# Reading a nanobody's interface with ApaG through its mutants

The target is Protein ApaG: MASDKKYEVSVSAATQYLADQSDDAAERYVFAYTITIRNTGSVAAQLISRHWIITDARNQVQEVRGLGVVGAQPLLKPGESFEYTSGTAIPTSVGTMRGSYQMVAEDGTQFDAPIPEFTLAVPRVLH

The starting nanobody, numbered sequentially along its chain: EVQLVESGGGLVQPGRSLTLSCAASGSISSLYLMGWYRQAPGKQRELVAAINAFGTIYADSVKGRFTISRDNAKNSIYLQMNSLRPEDTALYYCARDKSLLSDDFYWGQGTQVTVSS

All structures and binding outcomes here are computational predictions, and none has been measured.

## 1. L100T

Q: In the binder's CDR3, L100 rests against target G87 and T88. True or false: the L100T mutant and the starting design are predicted to bind about equally?

A: False; predicted binding is weaker. The mutant cannot be placed reliably on the target, so its contacts are unknown. Threonine may be too short and polar here.

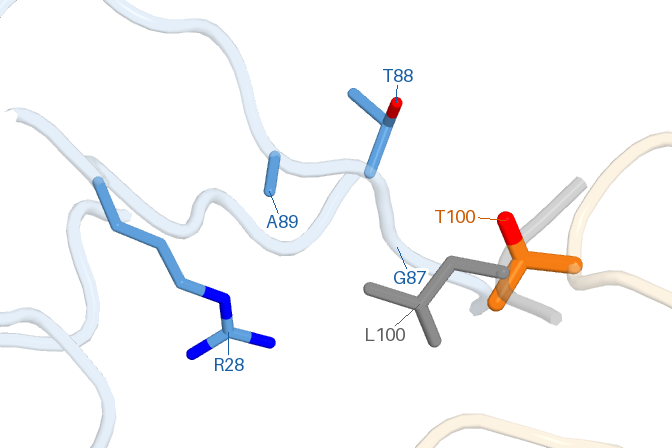
L100T beside target G87 and T88, with the old side chain gray, the new one orange and target residues blue. Each close-up shows one of several predicted models, with close polar atoms joined by dashes; the discussion ignores those that don't recur across predictions.

## 2. F54H

Q: The binder's F54, in CDR2, lies against target L18, A32 and T85. Does predicted binding rise after F54H?

A: No, it falls sharply, and no dependable pose emerges. Histidine keeps a ring but is smaller and more polar, probably a poor match for this largely nonpolar patch.

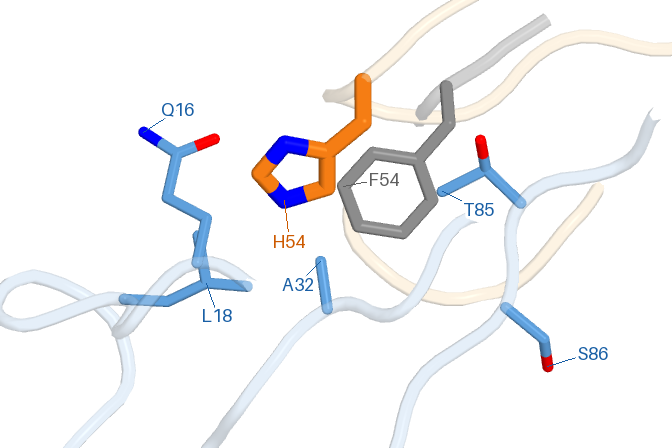
F54H with target L18, A32 and T85.

## 3. F54L

Q: F54L offers target L18, A32 and T85 a branched hydrocarbon instead of the ring. Would you expect it to help?

A: No, it should hinder binding. The pose is uncertain, but the result suggests that hydrophobicity alone cannot replace phenylalanine.

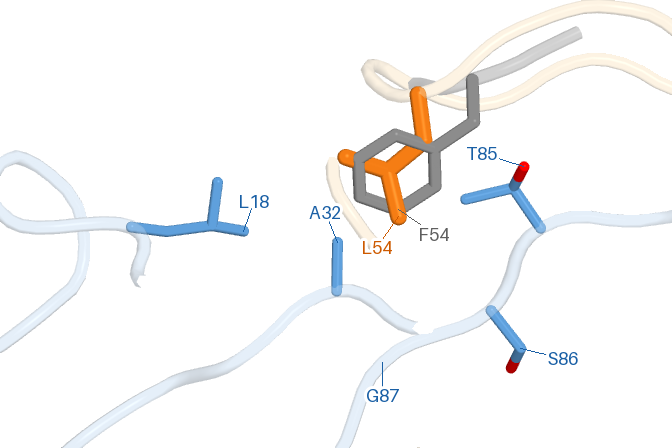
F54L with target L18, A32 and T85.

## 4. D103T

Q: Binder D103, in CDR3, sits against target G66. Does D103T reduce predicted binding?

A: No, it increases it greatly, and this mutant becomes the incumbent, the design that later mutations build on. Threonine still touches target G66, so the contacts don't explain the gain. Removing a charge may make this position cheaper to bury.

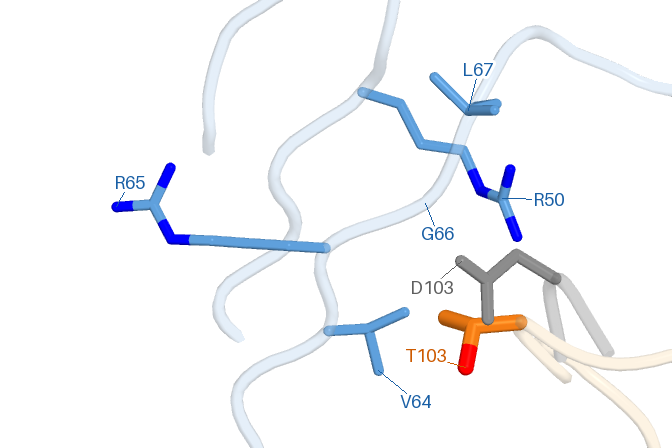
D103T near target V64, R65 and G66.

## 5. T103M

Q: T103M lengthens the side chain that meets target G66. True or false: predicted binding stays about level with the incumbent's?

A: False; it drops, and T103 stays. Methionine reaches target R50, G66 and L67, and the backbone of binder L101 gains a hydrogen bond to target R50. Immobilizing a long, flexible side chain may cost more than these contacts return.

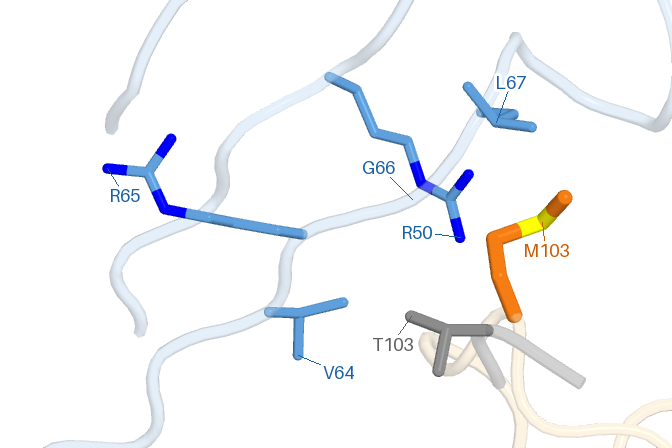
T103M with target R50, G66 and L67.

## 6. L101P

Q: In CDR3, binder L101 nestles among target Y33, I54, V64 and T88. Does modelled binding rise after L101P?

A: Yes, it rises, and the incumbent is now L101P/D103T. Proline contacts target I54, Q62 and T88, while binder T103 picks up target V64. The ring may stiffen the loop in a useful shape while still offering a nonpolar surface.

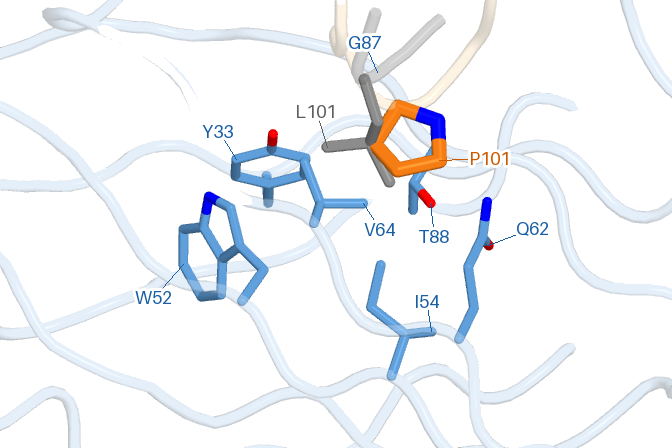
L101P among target Y33, I54, Q62, V64 and T88.

## 7. N52A

Q: Binder N52, in CDR2, hydrogen-bonds to the backbone of target T85. Would you expect N52A to improve engagement?

A: No, it should weaken it. Alanine makes no lasting target contact, and the missing hydrogen bond is the likely cost.

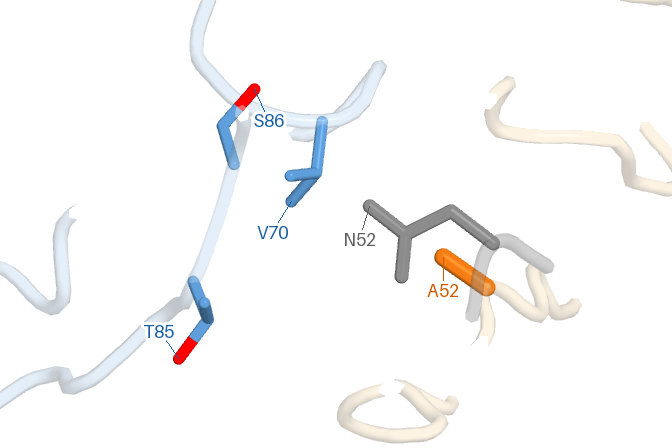
N52A near target T85 and S86.

## 8. S102W

Q: Binder S102, in CDR3, hydrogen-bonds to target R50 through both backbone and side chain. Does S102W reduce predicted binding?

A: Yes, severely. The mutant has no trustworthy pose. Tryptophan removes the hydroxyl and is probably too bulky to fit beside the arginine.

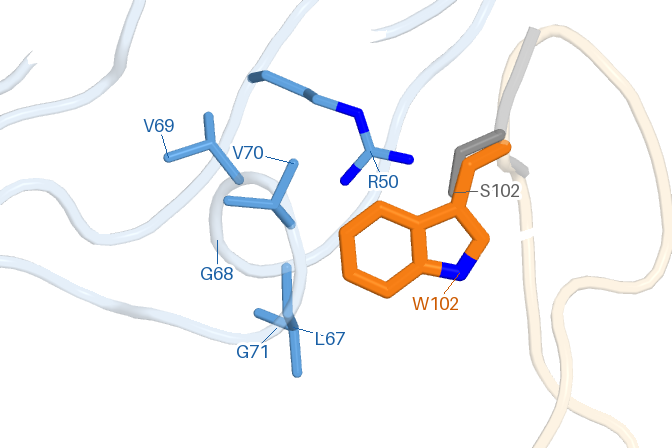
S102W with target R50 and L67 through G71.

## 9. P101T

Q: Binder P101 touches target I54, Q62 and T88. True or false: P101T and the incumbent should bind about equally?

A: False; the mutant is predicted to bind far worse. Threonine touches only target V64, and binder S102 loses its backbone hydrogen bond to target R50. This fits the idea that proline helps position its neighbor.

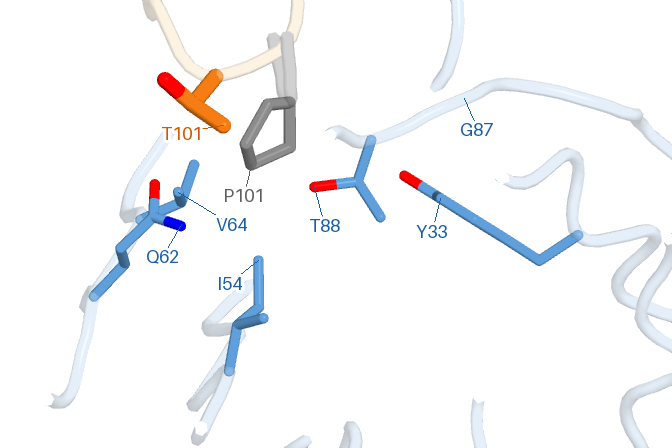
P101T among target I54, Q62, V64 and T88.

## 10. F54L in the L101P/D103T design

Q: In the incumbent, F54 covers target A32, T85 and S86. Does computed binding rise after F54L in this setting?

A: No, it falls again. Leucine keeps target A32 and T85 but misses S86, and the binder's framework L47 loses target G71. The broader aromatic ring probably seats the nanobody better.

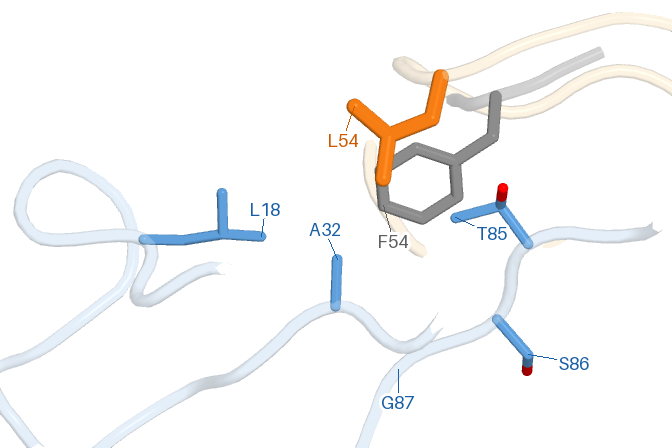
F54L with target A32, T85 and S86.

## 11. N52Y

Q: N52Y puts a large aromatic residue where the binder's asparagine bonds to the target's T85 backbone. Would you expect it to help?

A: No, it should hinder binding badly. Tyrosine also hydrogen-bonds to that backbone and even leans against T85, so the contacts leave the loss unexplained. Its bulk may strain the fit.

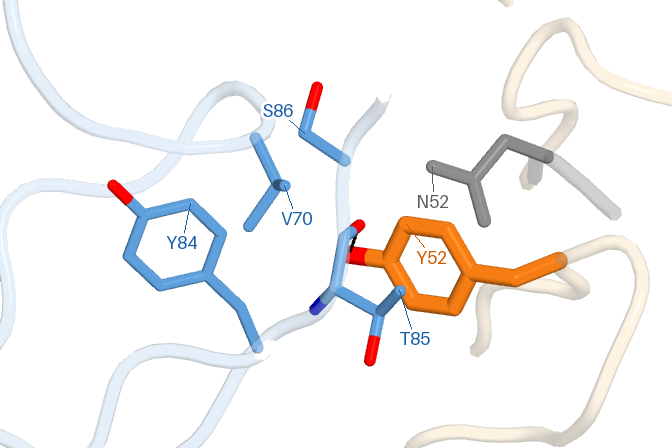
N52Y near target Y84, T85 and S86.

## 12. D97Q

Q: Binder D97, in CDR3, has no consistent contact with the target. Does D97Q reduce predicted binding?

A: Yes, greatly. Glutamine makes no steady contact either, but binder P101 loses target Q62, binder S102 loses its backbone bond to target R50, and binder T103 shifts from target V64 to G66. Aspartate may support the loop's shape from within.

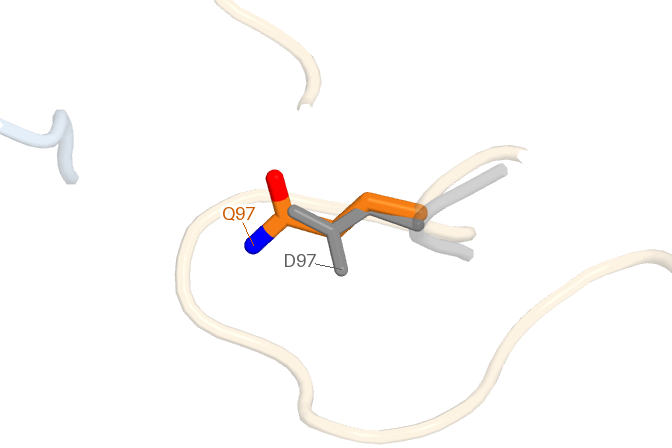
D97Q, with no target residue close enough to be drawn.

## 13. L100N

Q: L100N swaps the leucine against target G87 and T88 for an amide of similar size. True or false: predicted binding roughly matches the incumbent's?

A: False; it is far weaker, with no reliable pose to inspect. Since size changes little, polarity is the likelier problem.

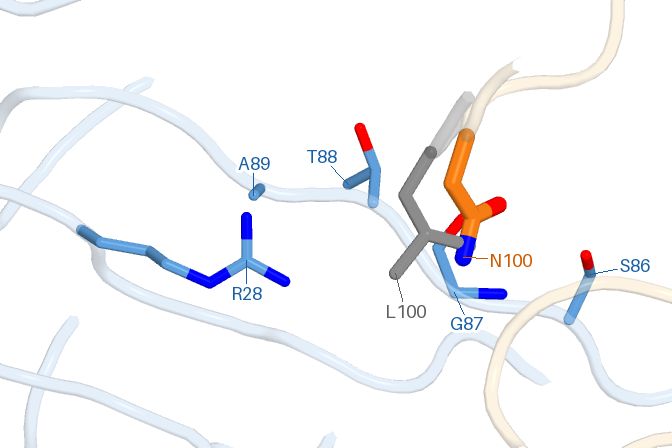
L100N with target S86, G87 and T88.

## 14. L100S

Q: L100S replaces the same leucine, over target G87 and T88, with a small polar residue. Does predicted binding rise?

A: No, it falls steeply, and the binder's placement is again uncertain. Like threonine and asparagine, serine probably lacks the nonpolar surface to cover this strand.

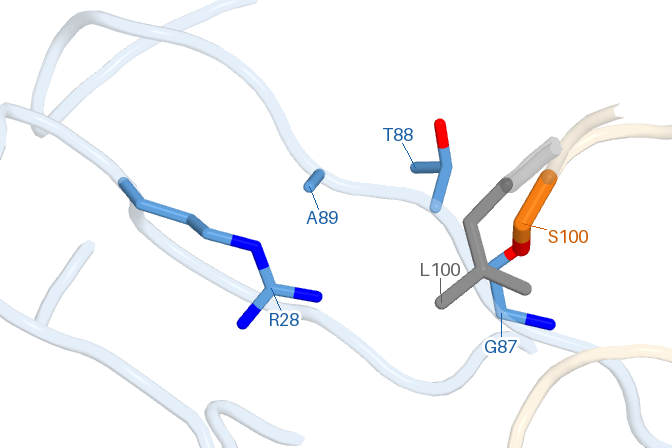
L100S with target G87, T88 and A89.

## 15. L33D

Q: The binder's L33, in CDR1, leans on target V70. Would you expect L33D to help it engage?

A: No, it should be a large setback. Aspartate still touches target V70, but a charge pressed against valine likely gives up water without gaining a polar partner.

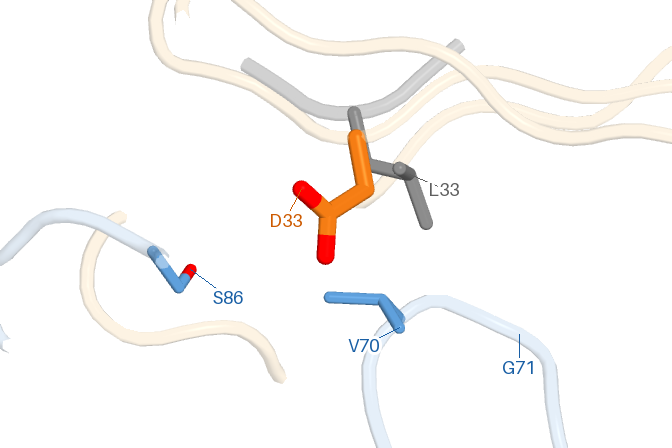
L33D near target V70 and G71.

## 16. I57N

Q: Binder I57, in CDR2, makes nonpolar contact with target V70 and F82. Does I57N reduce predicted binding?

A: No, it increases it, and I57N joins the incumbent. Asparagine trades that packing for a hydrogen bond to the target's V70 backbone, while binder P101 loses target Q62. Satisfying a backbone group in this target loop apparently outweighs the losses.

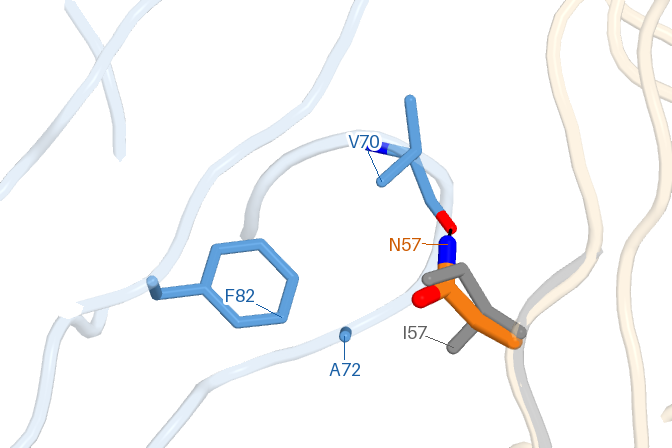
I57N with target V70, A72 and F82.

## 17. N52L

Q: N52L replaces the amide bonded to the target's T85 backbone with a similarly sized hydrocarbon. True or false: mutant and incumbent should bind about equally?

A: False; predicted binding is far worse. Leucine only grazes target T85 and S86. Binder N57 loses its bond to target V70, and binder L47 and T103 lose target G71 and V64, respectively. The binder's framework Y37 now meets target V70 and G71 and hydrogen-bonds to the V70 backbone. Without its asparagine anchor, the binder seems to shift.

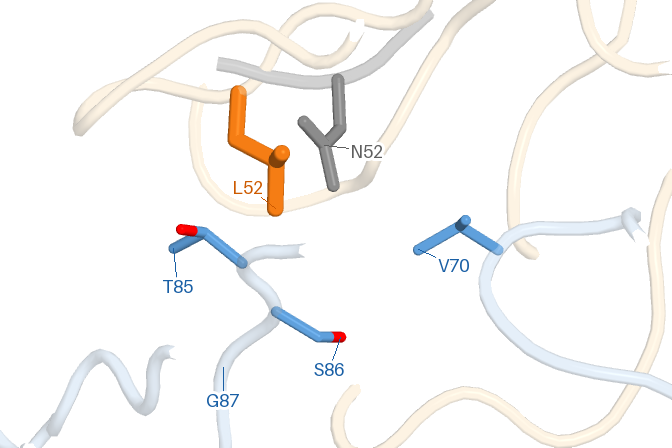
N52L near target V70, T85 and S86.

## What ApaG wants from a binder

The best design carries I57N/L101P/D103T and is predicted to bind far better than the start: EVQLVESGGGLVQPGRSLTLSCAASGSISSLYLMGWYRQAPGKQRELVAAINAFGTNYADSVKGRFTISRDNAKNSIYLQMNSLRPEDTALYYCARDKSLPSTDFYWGQGTQVTVSS

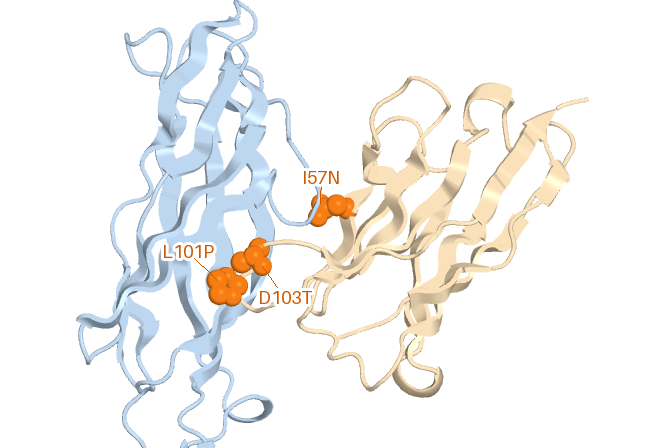
The final complex, with the target pale blue, the binder pale orange and the side chains of I57N/L101P/D103T as orange spheres.

The predictions favor nonpolar cover at several spots: binder L33 on target V70, aromatic binder F54 over target A32, T85 and S86, and binder L100 on target G87 and T88. Alongside these, they favor asparagines at binder positions 52 and 57, bonded to the target backbone at T85 and V70. Binder L31 touches target Q21 and binder L47 touches target G71 and A72, though neither position is varied here.

In CDR3, the preferred arrangement is a rigid P101 against target I54, V64 and T88, a small S102 hydrogen-bonded to target R50, and a compact, neutral T103 on target V64. Binder D97 is worth keeping, perhaps for loop shape.

The predictions argue against polar replacements at binder positions 54, 100 and 101, leucine at 54, aspartate at 33 or 103, bulky side chains at 52, 102 or 103, and nonpolar ones at 52. Extra contacts alone do not guarantee better predicted binding.